Supplementary Note: Sequential changes to a minibinder against a YbjN domain-containing protein

The target was the YbjN domain-containing protein from Canibacter zhoujuaniae.

Target sequence: MRESSPANPDAPEPLQQQVTVVTLGRLIKLFDSYEWHYELDEEGYIKGLWNNYLHYFHLDEGTSNILQITAFARESVDPARRDELEAFIDDWHRERHWPKLIYEDTEDGDLLLRALFAHDFHAGATDAQLDLLVNCALTTIAYALDAAAEQFSTPDTVLPERDY

Starting binder, the first template: MPYESFFGEQKAKVLQQFIDQDNMELAVPFIQQFSGSDEPAAYMLESVLEHMDLTEEQREYLEEQLEEIKSR

Here is the predicted structure of the unmutated complex.
């Protein structure tokens, strides 16, 4: 009499099992696995649109191995609202872990909000750790920039008053 | 999944990755920054405790965090 044996699979194929050096190639492989659209320059900057926000990724490969992600609000803020924008940024940093927020004065005198996310990969990462970090960055950046857009955007449907 | 109705599909996916990697010290800040205040954050933690597969240690950690939020 023969007992049926349970399947004896090896562990699932472990794409994320090893902690290895994070390289530009591993980052690009991750982006390609999602079929994300991006442009890569000769200095290793990757740019693209995520959640309709412009992002730049830069890996300081072979030196600090810090991955830096910068993203930009779609619309600038009227400089008359500078104090409100600064309070938004301060409250954000007080209450939330990601991302960092800063603003810049543009040449037109408007205020442009930026989100910054950085991670130190000096110890390397598994594929799963790299995947998590990138998706955490994209998700938290989108939330911050959406929150700012909700608070600071001028509604497109606001019509000027008519003098008749 | 029930927690997706409270948290959104993409956010739930990222939260699952934190849990799967046992990165609980960052999972809680991740939950909290989408909740906006203590009462919604406590509600989300209760939902995670009810619906997700957690180790004993992960469950204990989240229960401690929930009690901290409720005591504020």
């Amino acid at each position: 009499m023969r007992e049926s044996s349970p399947a004896n699979p090896d562990a699932p194929e472990p794409l994320q099992q090893q902690v290895t050096v994070v390289t530009l190639g591993r980052l690009i492989k991750l982006f390609d696995s999602y079929e994300w659209h991006y442009e890569l320059d000769e200095e290793g900057y990757i740019k693209g649109l995520w959640n309709n926000y412009l992002h730049y990724f830069h890996l300081d490969e072979g030196t600090s191995n810090i991955l830096q992600i910068t993203a930009f609000a779609r619309e600038s803020v009227d400089p008359a609202r500078r104090d409100e924008l600064e309070a938004f940024i301060d409250d954000w940093h007080r209450e939330r872990h990601w991302p960092k927020l800063i603003y810049e004065d543009t040449e037109d005198g408007d205020l442009l909000l930026r989100a910054l996310f950085a991670h130190d990969f000096h110890a390397g990462a598994t594929d799963a750790q790299l995947d998590l970090l990138v998706n955490c960055a994209l998700t938290t950046i989108a939330y911050a920039l959406d929150a700012a857009a909700e608070q600071f955007s001028t509604p497109d449907t606001v019509l000027p008053e008519r003098d008749y | 999944m029930p927690y997706e109705s409270f948290f959104g599909e993409q956010k739930a996916k990222v939260l699952q990755q934190f849990i799967d990697q046992d990165n609980m010290e960052l999972a809680v800040p991740f939950i909290q920054q989408f909740s906006g205040s203590d009462e919604p954050a406590a509600y989300m933690l209760e939902s995670v405790l009810e619906h997700m597969d957690l180790t004993e240690e992960q469950r204990e950690y989240l229960e401690e965090q929930l009690e901290e939020i409720k005591s504020r």

All structures and outcomes described here were computed by a structure prediction model, and none has been tested by experiment.

After Phe7→Lys/Gln32→Glu/Asp38→Pro, the affinity for the target was predicted to be higher than that of the template, and all three changes were carried forward. Phe7, in the binder's helix 1, had no steady contact with the target, whereas Lys7 formed a salt bridge with the target's Asp146. Opposite charges probably helped here. Positions 32 (helix 2) and 38 (helix 3) touched nothing steadily before or after, and the three changes were not separated. Binder Phe6 also came to rest on the target's Trp50 and Leu138.

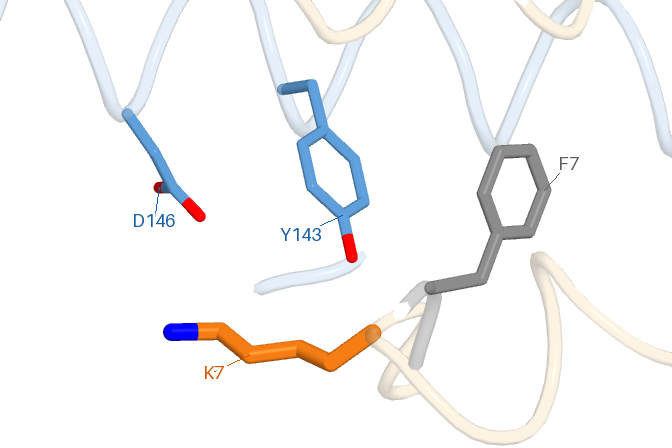
Close-up of Phe7→Lys, with the old side chain in gray, the new one in orange and the target's Tyr143 and Asp146 in blue. Only one of the repeated predictions is pictured each time, with dashes for its possible hydrogen bonds; the text follows the consensus of the predictions, so the two can differ.

With Gln33→Leu, the overall complex was predicted to be far more loosely bound, and the template was kept. Gln33 sits in helix 2 of the binder. Its side chain hydrogen-bonded to the backbone of the target's Trp98, its own backbone hydrogen-bonded to Arg96, and it lay against Arg96 and Thr140. Leu33 held none of these contacts, and the binder shifted in its predicted pose. A bulky side chain that cannot hydrogen-bond was probably a poor replacement at this spot.

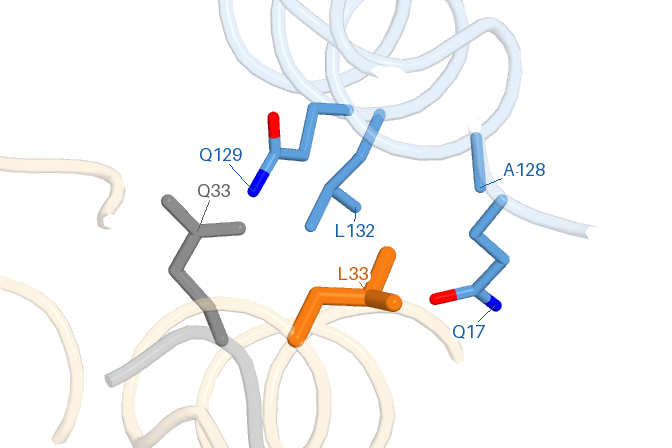
Close-up of Gln33→Leu, with the target's Gln17, Ala128, Gln129 and Leu132.

Against the template, Gln10→Met/Phe34→Val was predicted to win on binding, and both changes were carried forward. In helix 1, Gln10 had hydrogen-bonded to the target's Asn135; Met10 instead lay against Leu138 and Thr139, where a nonpolar side chain plausibly suits the leucine. In helix 2, Phe34 had touched Thr139 and Tyr143, and the smaller Val34 kept only Tyr143. Binder Lys7 gained contact with Tyr143, while Phe6 lost Trp50 and Leu138. The two changes were made together, so neither can be credited alone.

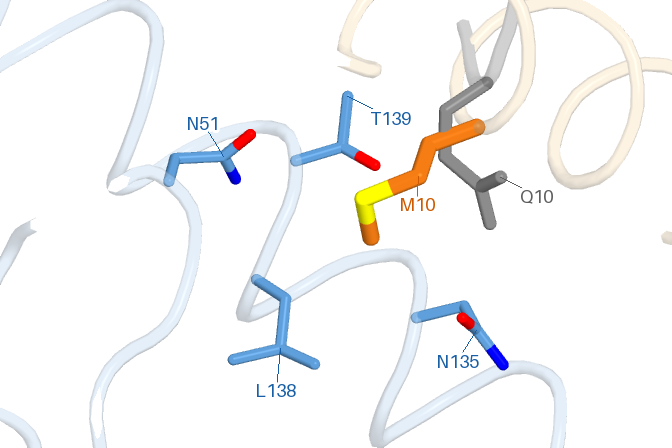
Close-up of Gln10→Met, with the target's Asn51, Asn135, Leu138 and Thr139.

A binder carrying Glu4→Leu/Leu26→Ile was predicted to bind the target far more loosely than the template, which was therefore kept. Position 4 lies in the loop before helix 1 and only grazed the target's Asn51, with either side chain. Position 26, in helix 2, rested on Trp98 both before and after. The contacts therefore do not explain so large a drop, and the two changes cannot be told apart.

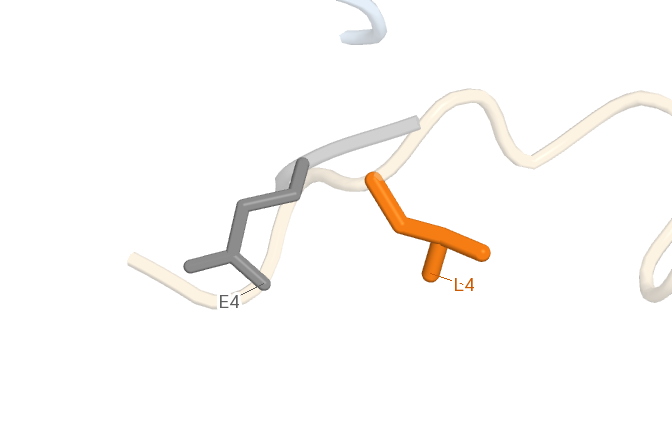
Close-up of Glu4→Leu, where no target residue is close enough to be drawn.

After Pro29→Tyr, the affinity for the target was predicted to be far lower, and the template was kept. Pro29, in helix 2, rested against the target's His97. The model could not settle on a position for Tyr29, so its contacts cannot be read with any certainty. One possible reason is size, since tyrosine is much larger than the compact proline ring it replaced.

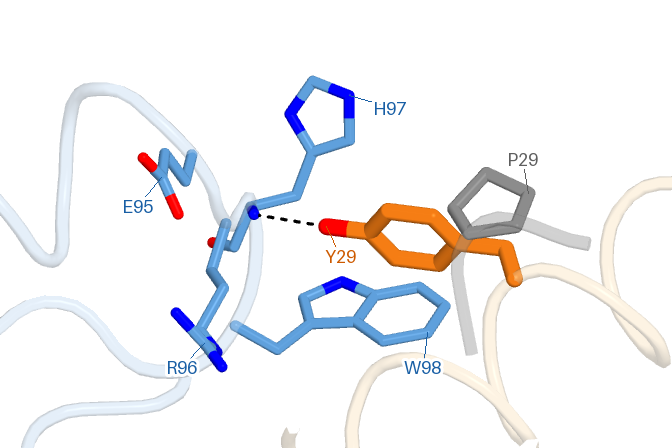
Close-up of Pro29→Tyr, with the target's Glu95, Arg96, His97 and Trp98.

With Gln33→Ala, the overall complex was predicted to be more tightly bound, and the change was carried forward. In this template, the Gln33 side chain hydrogen-bonded to the backbone of the target's His97 and Trp98 and also touched Arg96, Trp98 and Thr140. Ala33 gave up those hydrogen bonds but still lay on Trp98 and Thr140. Nearby, the backbones of binder residues Glu32 and Ser35 gained hydrogen bonds to Arg96, and Pro29 gained contact with Trp98, while Phe30 lost it. The small side chain may have let helix 2 settle better.

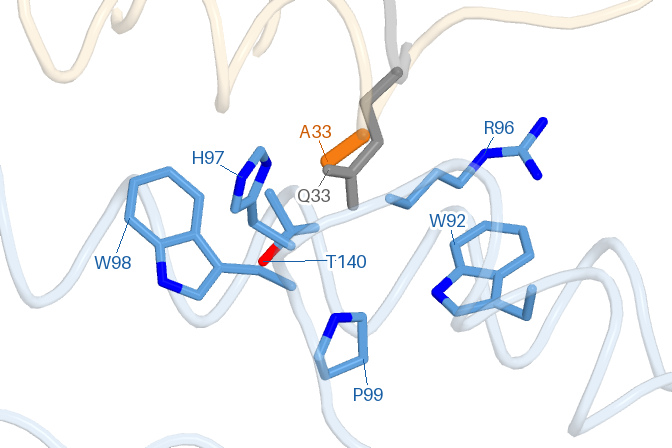
Close-up of Gln33→Ala, with the target's Trp92, Arg96, His97, Trp98, Pro99 and Thr140.

Against the template, which now carried Ala33, Pro29→Tyr was predicted to lose on binding by a wide margin, and it was not kept. This time Tyr29 had a clear position and touched the target's His97 and Trp98, just as Pro29 had. Binder Phe18 gained contact with Trp98, but Gln21, in helix 1, no longer lay against Ala128 and Leu132. The bulk of tyrosine may have disturbed the neighboring fit, since its own contacts were not reduced.

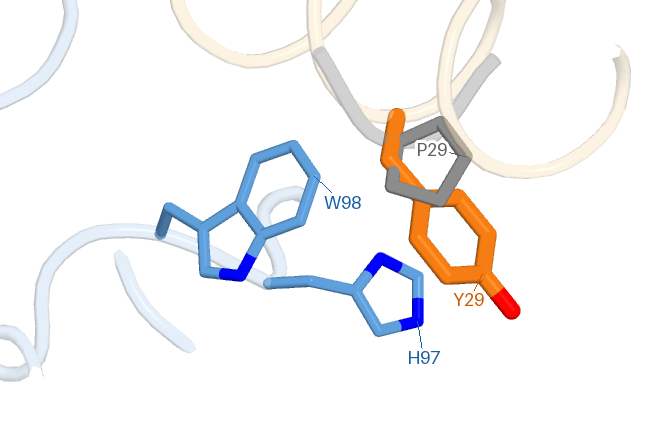
Close-up of Pro29→Tyr in the Ala33 background, with the target's His97 and Trp98.

A binder carrying Phe6→Gln/Pro29→Tyr was predicted to bind the target far more loosely than the template, which stayed in place. Phe6, near the start of helix 1, had only grazed the target's Asn51. Gln6 made many more contacts: it lay on Trp36, Leu49 and Trp50, its side chain hydrogen-bonded to the backbone of His37 and Leu49, and its backbone paired with that of Leu49 and Asn51. However, the pose shifted, and Lys7 lost both Tyr143 and its salt bridge to Asp146. Pro29→Tyr alone had already given a large predicted loss in this template, so the effect of Gln6 remains unknown.

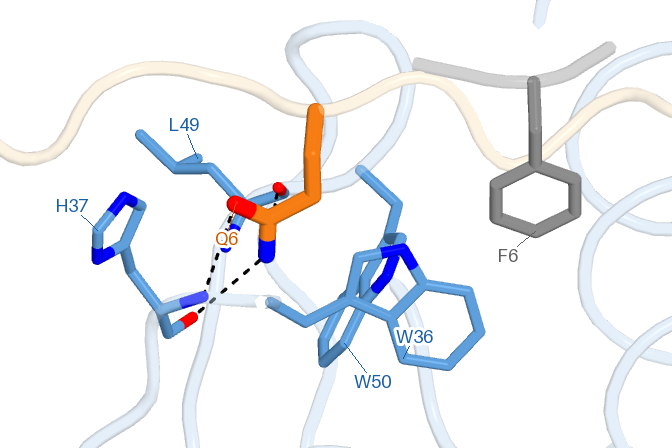
Close-up of Phe6→Gln, with the target's Trp36, His37, Leu49 and Trp50.

After Ala33→Ser, the affinity for the target was predicted to be higher, and the change was carried forward. Ala33 had rested on the target's Trp98 and Thr140. Ser33 kept both contacts, and its side chain added hydrogen bonds to the backbone of His97 and Trp98. Its own backbone bonded to Arg96, replacing the similar bonds from Glu32 and Ser35, and the pose shifted. A side chain that is both small and polar seems to suit this place.

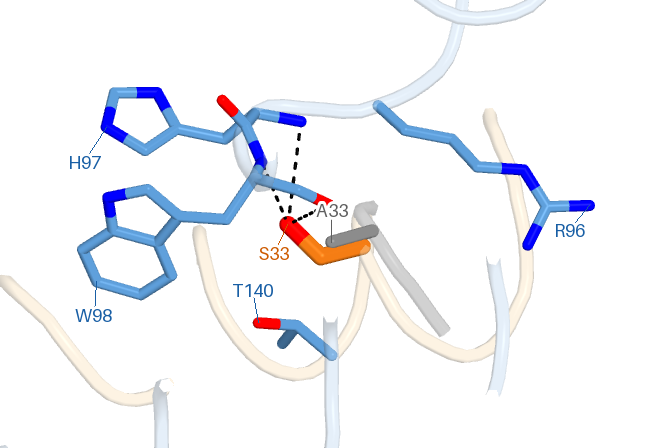
Close-up of Ala33→Ser, with the target's Arg96, His97, Trp98 and Thr140.

With Lys7→His/Phe18→Trp, the overall complex was predicted to be far more loosely bound, and the template was kept. Both positions lie in helix 1. Lys7 had formed a salt bridge with the target's Asp146 and rested on Ala142 and Tyr143, while Phe18 had lain against Leu132 and Cys136. Neither new side chain was placed with confidence. Histidine carries a positive charge less reliably than lysine, which may have weakened the pairing with Asp146, but the two changes were not separated.

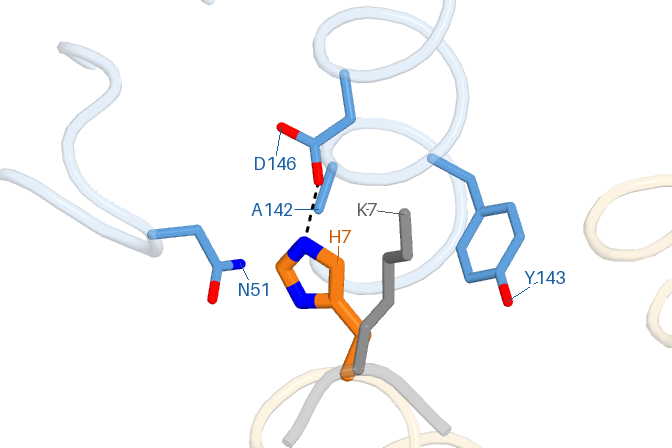
Close-up of Lys7→His, with the target's Asn51, Ala142, Tyr143 and Asp146.

Against the template, now with Ser33, Pro29→Tyr was predicted to lose on binding, though by less than in the two earlier backgrounds, and it was not kept. Tyr29 again touched the target's His97 and Trp98, as Pro29 had. The recorded difference was in its neighbor Ser33, which no longer lay against Thr140. As before, the larger side chain may have crowded the surrounding fit.

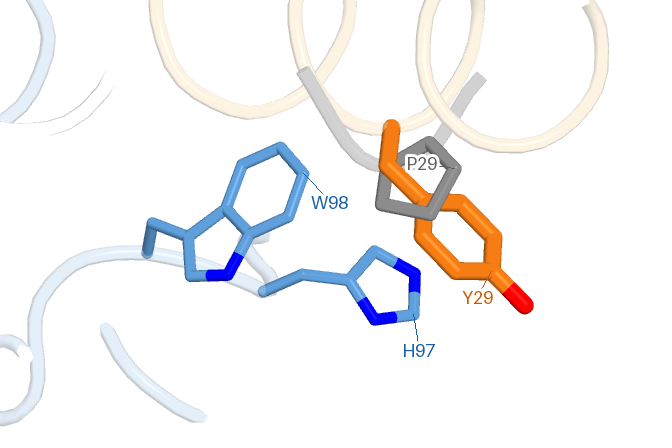
Close-up of Pro29→Tyr in the Ser33 background, with the target's His97 and Trp98.

A binder carrying Val14→Leu was predicted to bind the target about as well as the template, and the change was not carried forward. Val14, in helix 1, rested on the target's Asn135 and Cys136. The longer Leu14 touched Leu132, Asn135 and Thr139 instead. Elsewhere, Lys11 lost Tyr143, Gln17 lost its hydrogen bond to Asp131, and Phe30 lost Thr139. The gains and losses plausibly offset each other.

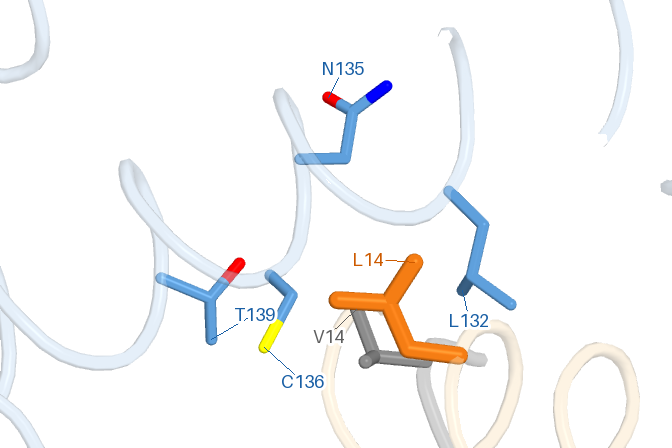
Close-up of Val14→Leu, with the target's Leu132, Asn135, Cys136 and Thr139.

After Asn23→Ile/Ser33→Glu, the affinity for the target was predicted to be far lower, and the template was kept. Position 23, in the loop between helices 1 and 2, only grazed the target's Leu132 with either residue. In helix 2, Glu33 kept the side-chain hydrogen bonds to the backbone of His97 and Trp98 and added contact with Arg96, but the backbone bond to Arg96 was lost and the pose shifted. Glutamate's extra length may have fitted poorly, although the part played by Ile23 is unresolved.

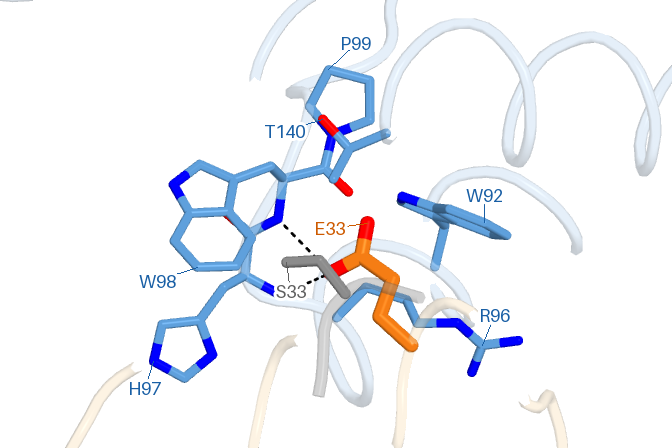
Close-up of Ser33→Glu, with the target's Trp92, Arg96, His97, Trp98, Pro99 and Thr140.

With Phe30→Met, the overall complex was predicted to be far more loosely bound, and the template was kept. Phe30, in helix 2, lay against the target's Cys136, Thr139 and Thr140. Met30 retained only Thr139, and neighboring Ser33 lost its contact with Thr140. Methionine is nonpolar too, so the loss probably reflects the missing aromatic ring.

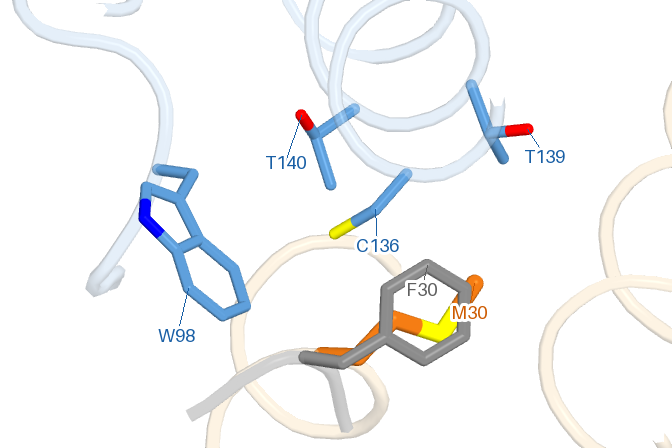
Close-up of Phe30→Met, with the target's Trp98, Cys136, Thr139 and Thr140.

Against the template, Phe30→Leu was predicted to lose on binding by a wide margin, and it was not kept. The phenylalanine had rested on the target's Cys136, Thr139 and Thr140, but the model found no settled position for Leu30. Leucine is smaller and lacks a ring, so it probably filled this space less well.

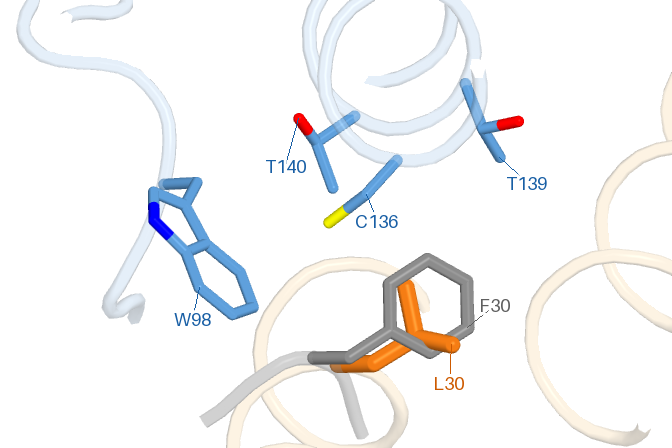
Close-up of Phe30→Leu, with the target's Trp98, Cys136, Thr139 and Thr140.

A binder carrying Asp20→Phe was predicted to bind the target far more loosely than the template, which was kept. Position 20 is in helix 1 and had no steady contact with the target, with either residue. The one recorded change was nearby, where binder Gln17 lost its hydrogen bond to the target's Asp131. That seems too little to account for such a large drop, which the contacts leave mostly unexplained.

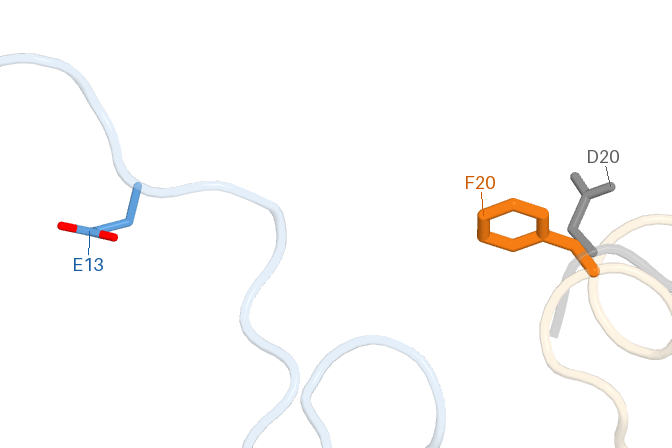
Close-up of Asp20→Phe, with the target's Glu13.

After Ser33→Asp, the affinity for the target was predicted to be lower, and the template was kept. Asp33 preserved the backbone bond to the target's Arg96 and the side-chain bonds to the backbone of His97 and Trp98, and it also bonded to the His97 side chain. It no longer lay against Trp98 and Thr140, however, and the pose shifted. A charged group may be less at ease than serine beside these two residues.

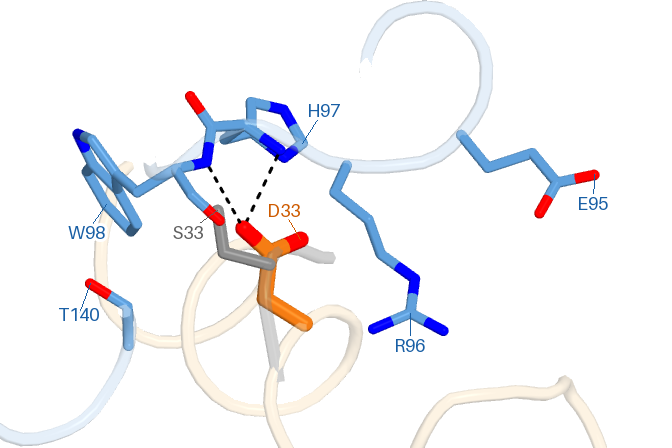
Close-up of Ser33→Asp, with the target's Glu95, Arg96, His97, Trp98 and Thr140.

With Met10→Phe, the overall complex was predicted to be more loosely bound, and the template was kept. In this template Met10, in helix 1, made only slight contact with the target's Thr139. Phe10 made similarly slight contact with Leu138 and Thr139. The contacts hardly explain the result, though the stiffer aromatic ring may have adapted less easily than methionine.

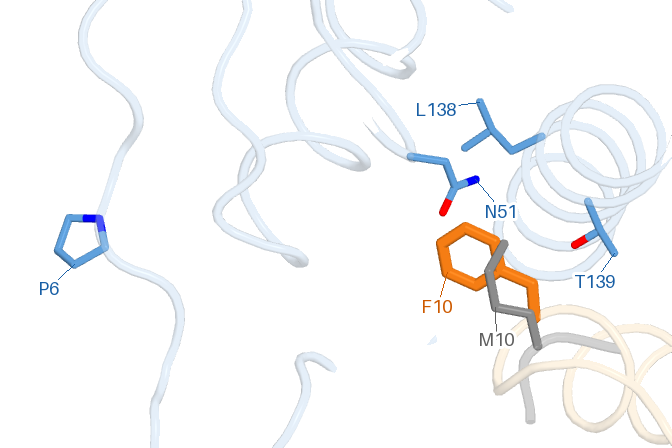
Close-up of Met10→Phe, with the target's Pro6, Asn51, Leu138 and Thr139.

Against the template, Pro29→Glu was predicted to lose on binding by a wide margin, and it was not kept. Glu29 still touched the target's His97 and Trp98, as Pro29 had, and Lys11 gained a hydrogen bond to Tyr143. But the pose shifted, and Ser33 lost its contacts with Trp98 and Thr140. Exchanging a compact nonpolar residue for a longer, charged one probably upset the packing here.

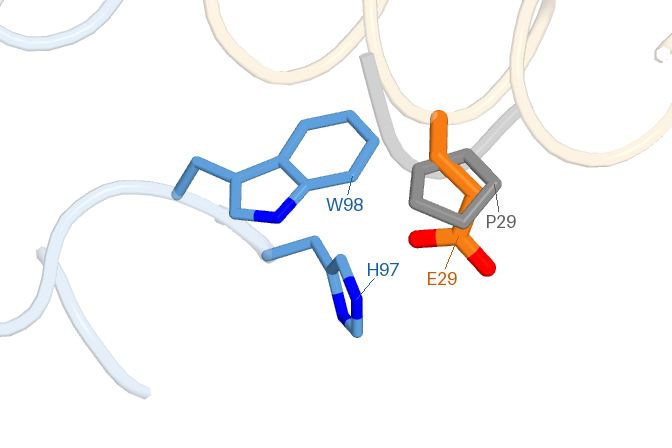
Close-up of Pro29→Glu, with the target's His97 and Trp98.

The best design overall was therefore the one that introduced Ser33. It differs from the starting binder by Phe7→Lys, Gln10→Met, Gln32→Glu, Gln33→Ser, Phe34→Val and Asp38→Pro, and its predicted affinity is far higher.

Best design: MPYESFKGEMKAKVLQQFIDQDNMELAVPFIESVSGSPEPAAYMLESVLEHMDLTEEQREYLEEQLEEIKSR

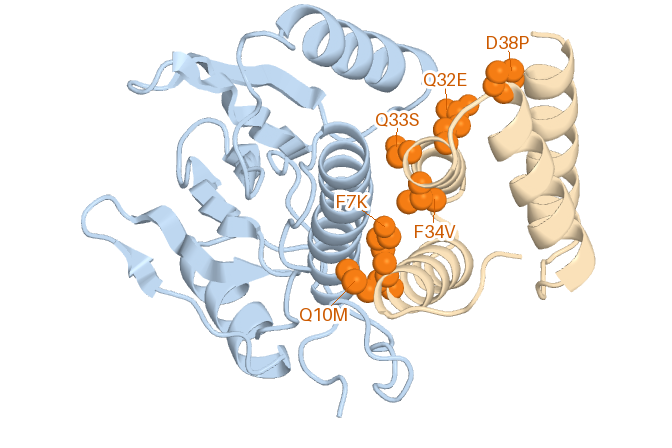
The whole complex of the best design, with the target in pale blue, the binder in pale orange and the side chains that differ from the start as orange spheres.

Taken together, the predictions favor a binder that lays two helices over the target's helical surface from Ala128 to Asp146 and its loop at Arg96 to Trp98. Position 33 was the most informative. It favors a small side chain, and serine did best by adding hydrogen bonds to the loop backbone; leucine and aspartate were predicted to be worse, as was glutamate when paired with Ile23. Position 30 favors phenylalanine against Cys136, Thr139 and Thr140, since neither methionine nor leucine replaced it. Position 29 favors proline beside His97 and Trp98: tyrosine lost in every background and glutamate lost as well, even where contact with the loop was kept.

On helix 1, a lysine at position 7 is favored for its pairing with Asp146, although it arrived with two other changes and its replacement by histidine was tested only alongside Phe18→Trp. Position 10 favors methionine over phenylalanine, while its advantage over glutamine was never isolated from Phe34→Val. Position 14 accepts valine or leucine equally. Phe18 against Leu132 and Cys136, and Gln17 and Gln21 near Asp131 and Ala128, belong to the predicted interface and are reasonable to keep, though none was tested alone. The predictions advise against bulk or charge at positions 29 and 33, and against a large hydrophobic residue at position 20, even though that position does not touch the target.